# Fitting a minibinder to a STAS/SEC14 domain protein

The surface in question belongs to a STAS/SEC14 domain-containing protein from Candidatus Zymogenus saltonus. It spans two helical stretches, the loops beside them and parts of the neighbouring strands, and it mixes hydrophobic side chains with polar and charged ones. A helical minibinder of 66 residues covers it. All structures and binding outcomes described here come from computation, and none has been measured.

Target sequence: MKKEIAKNDLYEIYVDTTKNRTHIIYRGFWENLNDVPNLLEDHKRAMSEVKRGFTSITDISEMKTPGQDVIQLLIEMRNISNKKGQGKIARIVDKALIKIVSRRVDRESDMDLDVENFATYKEAEAWLDSFEN

Starting binder: MKKKIKDMSNEELLDYIKSAGDDKKEDKPNKDEIYEIYDTLKDRVEKGEGEEEALKIAFFLILNLF

The two are predicted to dock like this:
């Protein structure tokens, strides 16, 4: 069962405490920080509900290009998640962008990827679930 | 001598962002340059001189770096 942390026109944040997983949806146009005044605090509340090693599904497929200060905020939120022990992240992105943004694969590493991009929620969840066993 | 970011094409700017994640590349953008690239692409779109798709690609590439 997913616990709702935040839900509004621009974003939704849920925590599945059984799977230790966040489910995040970002959408629309975030020109500057005034569009998302509560986002950082909502993120911190989500972090209080997870344990080290938590995974994430983050759907940014409907997000338009934000202002730079929003990008900086998103990066800071990622830093907070990393300090909380974030594990693998499955991002859902626009299908047209998959081949461009996915797989900076240094195939040389052939390592476990910490971040992977998908066109659908089903693919993203299947990928994360493959590591549960 | 590096080409100035504002003089680079959209394709050159995207390739430059991509190089930040390639350990084999010597001439990589630093964090300030990455933000400058993003603002350059965004300004071009706002003036009708750029492509929204290029800006969107830059956004997602930047998120993958961090």
């Amino acid at each position: 069962m997913k616990k709702e942390i935040a839900k509004n026109d621009l974003y939704e944040i849920y925590v599945d405490t059984t799977k230790n997983r966040t489910h995040i949806i970002y959408r629309g146009f975030w020109e500057n920080l005034n569009d998302v005044p509560n986002l950082l605090e909502d993120h911190k509340r989500a972090m209080s509900e997870v344990k080290r090693g938590f995974t994430s599904i983050t759907d940014i497929s409907e997000m338009k290009t934000p202002g730079q200060d929003v990008i900086q905020l998103l990066i800071e939120m990622r830093n907070i998640s990393n300090k909380k022990g974030q594990g693998k992240i499955a991002r859902i992105v626009d299908k047209a962008l998959i081949k461009i943004v996915s797989r900076r694969v240094d195939r040389e590493s052939d390592m476990d990827l910490d971040v992977e991009n998908f066109a659908t929620y089903k693919e993203a969840e299947a990928w994360l679930d493959s590591f549960e066993n | 001598m590096k080409k100035k970011i504002k003089d680079m094409s959209n394709e050159e700017l995207l390739d430059y962002i991509k190089s930040a994640g390639d350990d084999k590349k010597e001439d990589k953008p630093n964090k300030d340059e990455i933000y400058e690239i993003y603002d350059t692409l965004k300004d071009r779109v706002e003036k009708g001189e750029g492509e929204e798709e290029a800006l969107k690609i830059a956004f997602f590439l930047i998120l993958n770096l961090f």

The binder starts out facing the target with its second helix, which includes Tyr35, Tyr38 and Asp39, and its third, which runs through Phe59, Phe60 and Leu63. Each round mutates the parent sequence, meaning the best binder so far, and is compared with it.

## Round 1

Under D39N/L61F/N64E/F66Q, binding to the target is predicted to be worse. The binder's Glu64 forms salt bridges with target Arg91 and Arg104, replacing Asn64's hydrogen bond to the backbone of target Val101. Phe61 moves to target Ile100, and Gln66 still rests on target Ile75. On the second helix, Asn39 only grazes target Gln68, and Tyr35 also lets go of it. The new charge pairs apparently fail to cover these losses.

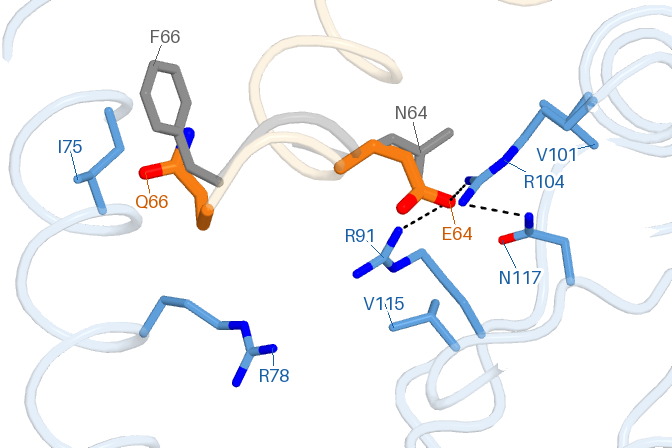
N64E and F66Q near target Ile75, Arg91 and Arg104, with old side chains gray, new ones orange and target residues blue. Here and below, any dashes link polar atoms that lie close in one sampled model; the text follows the consensus of the predictions, so the two can differ.

## Round 2

For the K31E/D39S/T40I/N64S variant, we'd expect weaker binding than the parent's. Binder positions 31 and 40 make no lasting contact before or after. Ser39 keeps the hydrogen bond to target Gln68 but not the packing, and Ser64 loses the bond to target Val101. Serine may simply be too short at these sites.

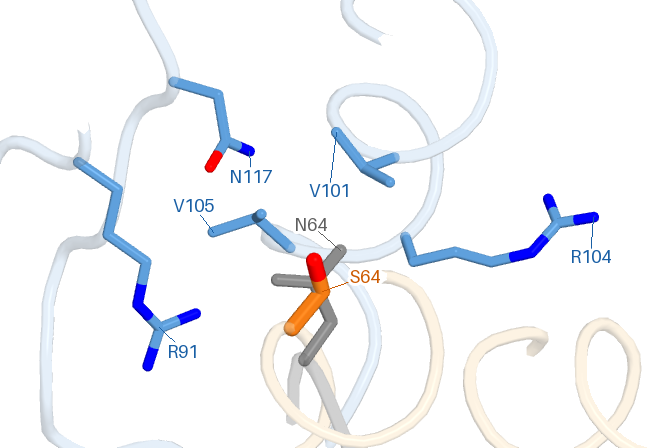
N64S beside target Arg91, Val101 and Asn117.

## Round 3

In the K42I/F60I/L63Q variant, predicted recognition of the target is poorer. The binder's Ile60 lies against target Val93 and Val101, whereas Phe60 meets target Ile60 and Leu97. Gln63 retains its backbone hydrogen bond to target Arg91 and adds packing on target Leu74, while Ile42 scarcely reaches the surface. The contacts single out no culprit.

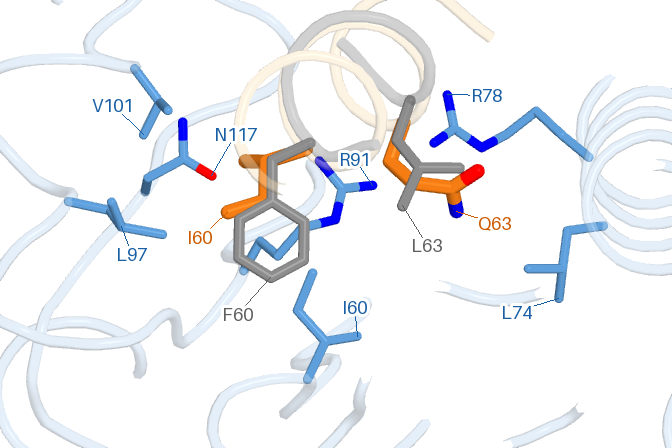
F60I and L63Q among target Ile60, Leu74, Arg91 and Val101.

## Round 4

The N64M variant shows poorer binding in the model. Methionine lies against target Arg91, Val101 and Val105, but cannot donate the hydrogen bond that asparagine offers the target backbone. The binder's Tyr35 also loses contacts with target Gln68, Gln72 and Ile75. This lone mutation suggests that a small polar amide suits the site better than added hydrophobic surface.

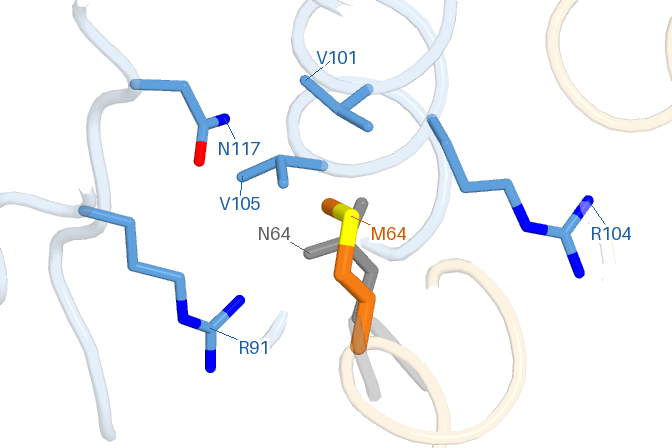
N64M against target Arg91, Val101 and Val105.

## Round 5

Owing to Y35T/Y38I/K56L/L63Q, the modelled complex weakens sharply, and no reliable binding mode emerges. In the parent, the two tyrosines cover target Pro66, Gln68, Ile71, Gln72 and Ile75, while Lys56 pairs with target Asp94. Removing both rings and the charge together probably takes away too much support.

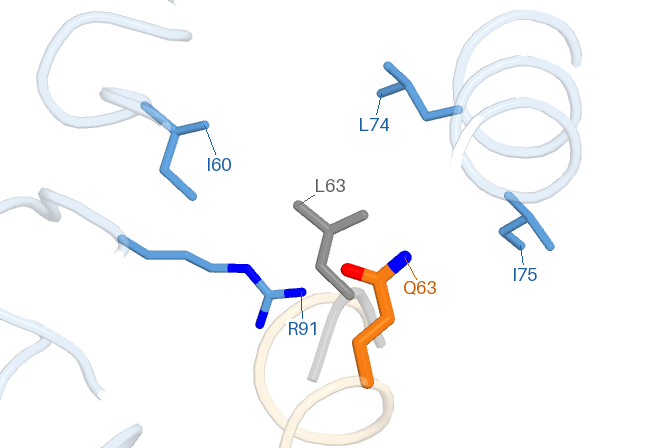
L63Q with target Ile60, Leu74, Ile75 and Arg91.

## Round 6

As for K18H/I57Q/F59Y/L63F, the binder is predicted to bind far worse and cannot be placed with confidence. The parent's Phe59 sits among target Met63, Pro66, Ile71 and Leu74, a nonpolar pocket where a tyrosine hydroxyl could be costly to bury. Gln57 likewise replaces a hydrophobic partner of target Ile100. Neither mutation is tested alone.

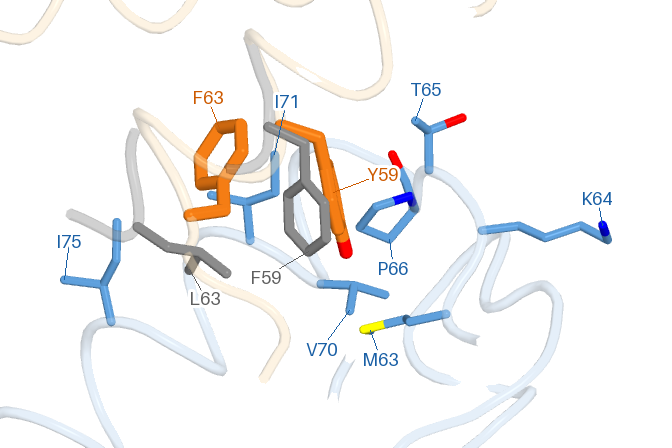
F59Y and L63F, overlaid on the parent's pose, near target Met63, Pro66 and Ile71.

## Round 7

Under L63Y, computed binding is worse. The ring reaches target Ile60, Leu74 and Arg91, and the backbone hydrogen bond to that arginine survives. However, the binder shifts, and its Tyr35 leaves target Gln68 and Gln72. The local gain seems to come at the expense of fit elsewhere.

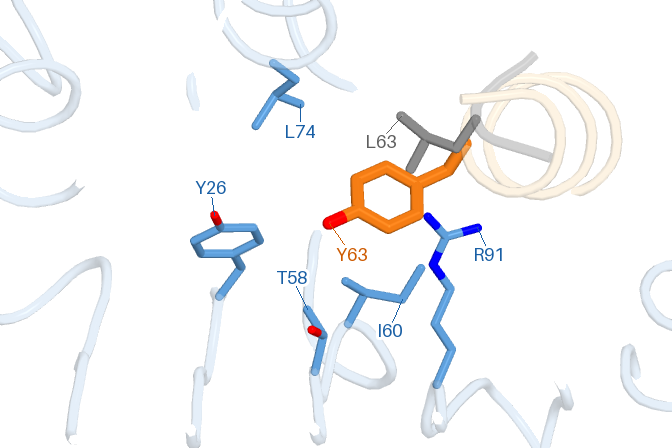
L63Y among target Tyr26, Ile60, Leu74 and Arg91.

## Round 8

For the F60R/I62V/N64Q variant, we'd expect much weaker binding, with no dependable pose. Binder position 62 hardly meets the target, and Gln64 lengthens a hydrogen-bonding side chain. Arg60 is the likeliest liability, since it brings a charge to a site lined by target Ile60 and Leu97, near the positive target Arg91.

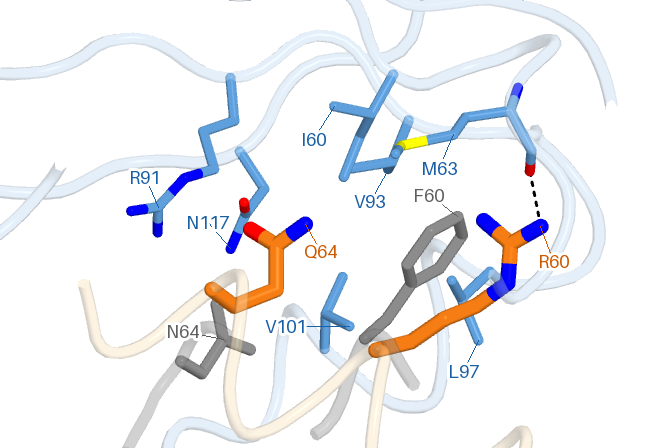
F60R and N64Q near target Ile60, Arg91, Leu97 and Val101.

## Round 9

In the L63W variant, predicted recognition is about equal to the parent's. The indole settles against target Tyr26, Ile60 and Leu74, but the backbone hydrogen bond to target Arg91 disappears, as does binder Tyr35's to target Gln68. Gains and losses appear to cancel. The site evidently has room for a large ring, yet the starting sequence remains the parent.

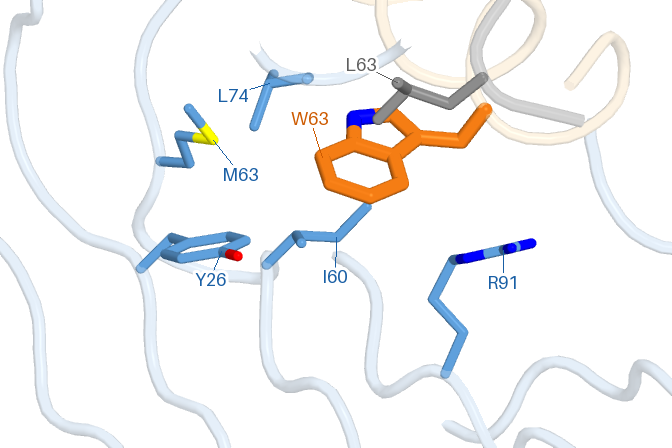
L63W against target Tyr26, Ile60 and Leu74.

## Round 10

The F59K/I62V/L63A/L65V variant shows far poorer predicted binding and no convincing placement. Binder residues 62 and 65 have little or no target contact in the parent. More plausibly, the damage comes from putting a charged lysine into Phe59's hydrophobic pocket while trimming nearby Leu63 to a methyl group.

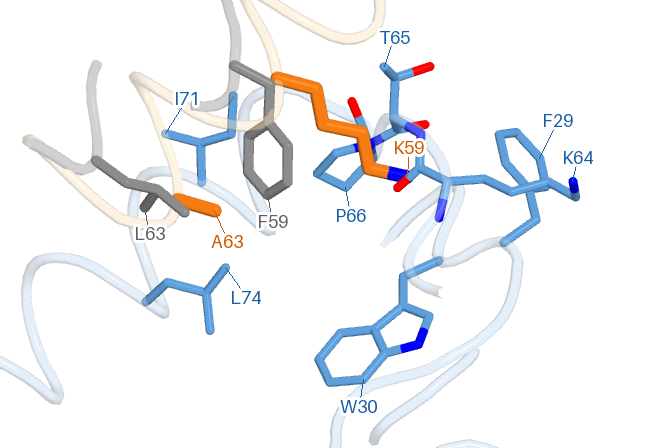
F59K and L63A, overlaid on the parent's pose, near target Pro66, Ile71 and Leu74.

## Round 11

Owing to K31D/K42L/I57Y/L63W, the complex is expected to weaken. The binder adopts a different pose, with Asp31 pairing with target Arg103, Leu42 touching target Gln68 and Tyr57 covering target Leu97 and Ile100. Trp63 now lies on target Ile71, Ile75 and Glu108, and Tyr35 abandons target Gln68 and Gln72. Since L63W alone is neutral, the accompanying mutations probably drive the displacement.

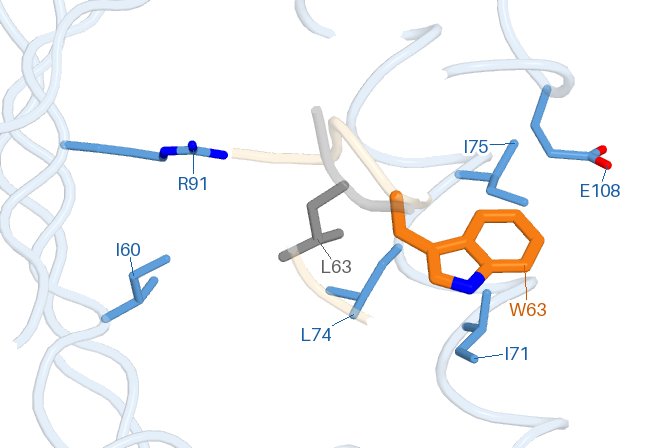
L63W with target Ile71, Ile75 and Glu108.

## Round 12

As for K18M/Y35W/K42M/F66Q, the binder ends up binding much worse in the model, leaving its position uncertain. Both lysines are peripheral in the parent, whereas Tyr35 and Phe66 share target Ile75. Tryptophan may be too bulky at position 35, and glutamine removes the other ring, but their effects cannot be separated.

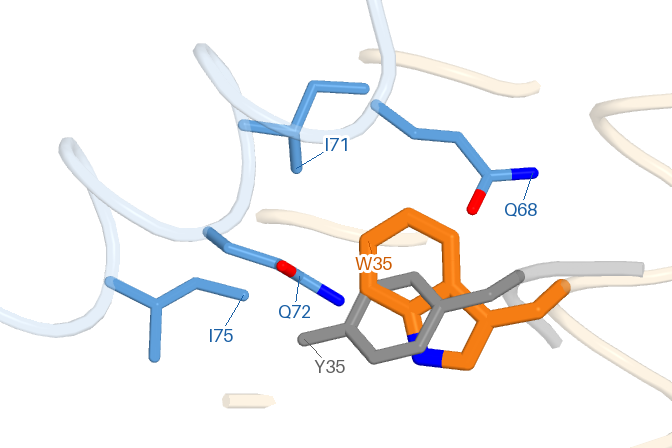
Y35W near target Gln68, Ile71, Gln72 and Ile75.

## Round 13

Under Y38T/L55N/I57E/F59I, predicted binding is far worse, and no trustworthy arrangement is found. The parent's Tyr38 hydrogen-bonds to the backbone of target Pro66 and joins Phe59 in covering target Ile71. Leu55 rests on target Thr65, and Ile57 on target Ile100. Smaller or more polar replacements presumably strip away much of this packing.

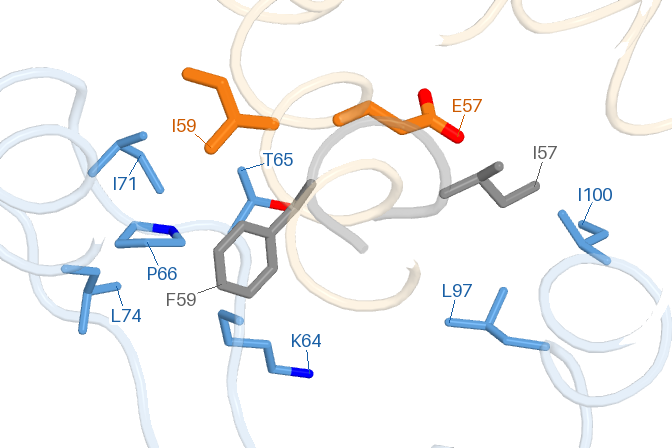
I57E and F59I near target Pro66, Ile71, Leu74 and Ile100.

## Round 14

For the K18E/Y35F/L63W/F66Y variant, we'd expect stronger binding, and it becomes the parent sequence. Where Lys18 only brushes target Ile100, Glu18 forms a salt bridge with target Arg104, joined by the binder's Glu11 and Asp15. Phe35 packs on target Gln68, Ile71 and Gln72, and Tyr66 stays on target Ile75.

The binder's Trp63 again meets target Tyr26, Ile60 and Leu74, now with a backbone hydrogen bond to target Arg78. Its Asn64 loses the bond to target Val101, so that bond is dispensable here. The charge reversal is an attractive explanation, but the gain belongs to the set as a whole.

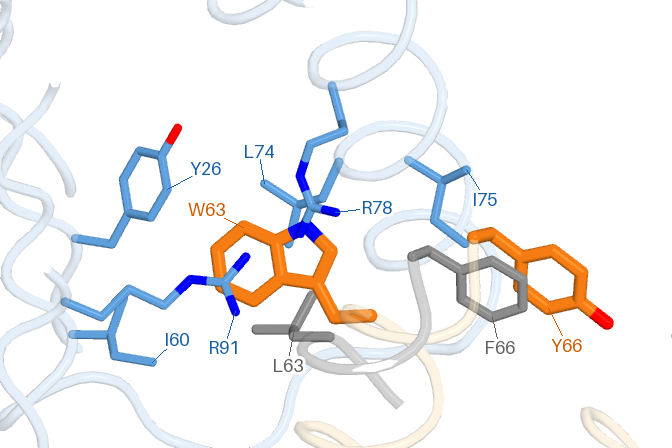
L63W and F66Y with target Tyr26, Leu74, Ile75 and Arg78.

## Round 15

In the W63E variant, modelled recognition is much poorer than in the new parent. Glutamate forms salt bridges with target Arg78 and Arg91, yet gives up the indole's packing on target Tyr26, Ile60 and Leu74. Despite the flanking arginines, this site appears to reward nonpolar surface over complementary charge. Trp63 is kept.

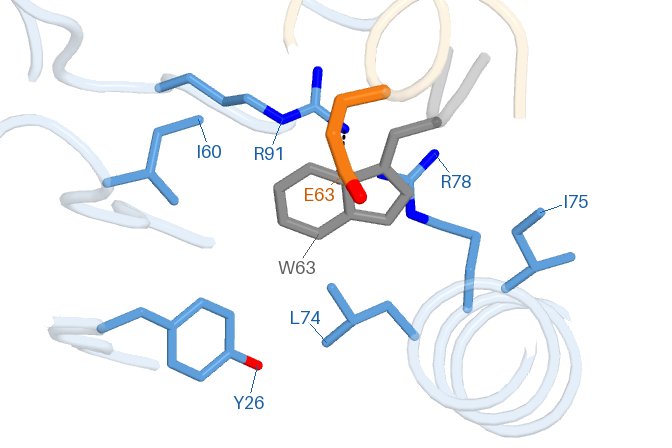
W63E among target Tyr26, Leu74, Arg78 and Arg91.

## Round 16

The F60L variant shows better predicted binding and is carried forward. Leucine keeps the contacts with target Ile60 and Val101 and exchanges polar target Asn117 for Val105. Nearby, the binder's Lys56 gains hydrogen bonds to the backbone of target Ile60 and Met63. The smaller side chain may let the helix seat more snugly. Isoleucine brings no gain in round 3, though in different company.

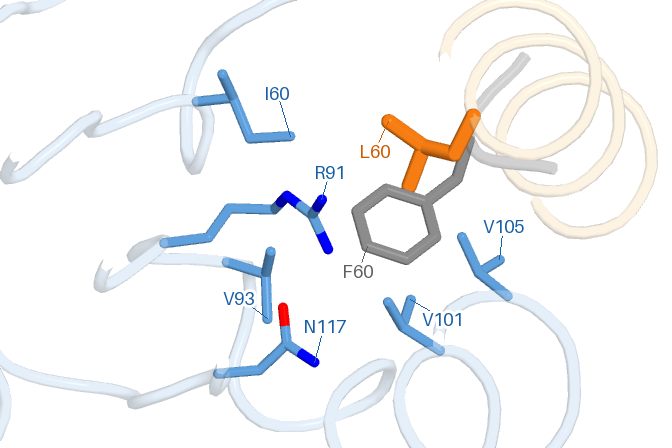
F60L beside target Ile60, Val101, Val105 and Asn117.

## Round 17

Owing to L41Y/E51D/Y66L, the computed complex strengthens, and all three mutations are retained. Binder positions 41 and 51 make no persistent target contact before or after. Leu66 trades packing on target Ile75 for a backbone hydrogen bond to target Arg78, and Asn64 bonds to the backbone of target Val105. Meanwhile, the binder's Glu11 and Asp15 release target Arg104. The helix end may sit better, but the contacts explain the gain only partly.

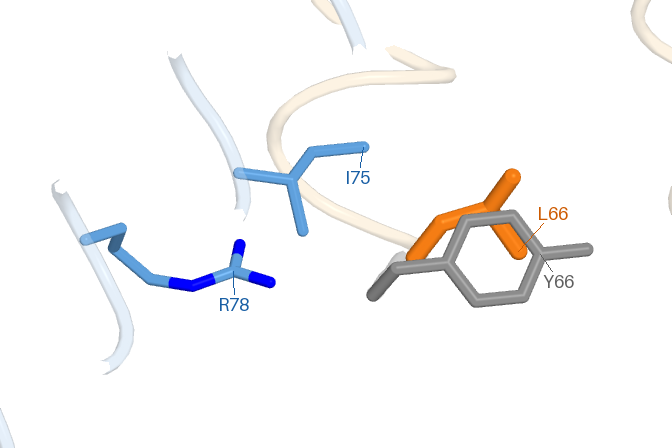
Y66L near target Ile75 and Arg78.

## What the target asks of a binder

The round 17 variant is the best overall. It carries K18E/Y35F/L41Y/E51D/F60L/L63W/Y66L, has a confidently modelled interface and is predicted to bind far better than the starting design.

Final binder: MKKKIKDMSNEELLDYIESAGDDKKEDKPNKDEIFEIYDTYKDRVEKGEGDEEALKIAFLLIWNLL

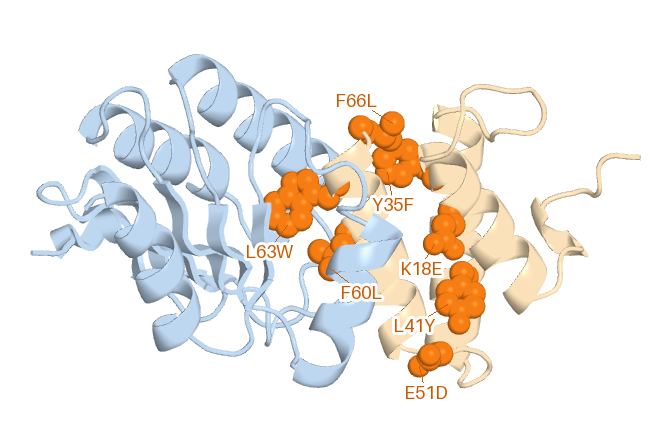
The final complex, with the target pale blue, the binder pale orange and side chains that differ from the start as orange spheres.

The predictions favor a hydrophobic centre on the binder's third helix. Phe59 fills the pocket of target Met63, Pro66, Ile71 and Leu74, Leu60 meets target Ile60 and Val105, and Trp63 covers target Tyr26, Leu74 and Ile75. Single mutations support leucine over phenylalanine at 60 and tryptophan over glutamate at 63. Every variant that replaces Phe59 fares far worse, though always with other changes.

Around this centre, the favored binder has aromatic rings at 35 and 38, near target Ile71, and aliphatic residues at 55 and 57, on target Thr65 and Ile100. Its Asp39 bonds to target Gln68, while Lys56 and Asn64 bond to the target backbone. Charge pairs sit at the rim, with binder Glu18 facing target Arg104 and binder Lys42 facing target Glu31.

The predictions argue against charges at binder positions 59, 60 and 63, most directly at 63, and against replacing Asn64. They also disfavor new contacts that pull the second helix away from target Gln68 and Gln72.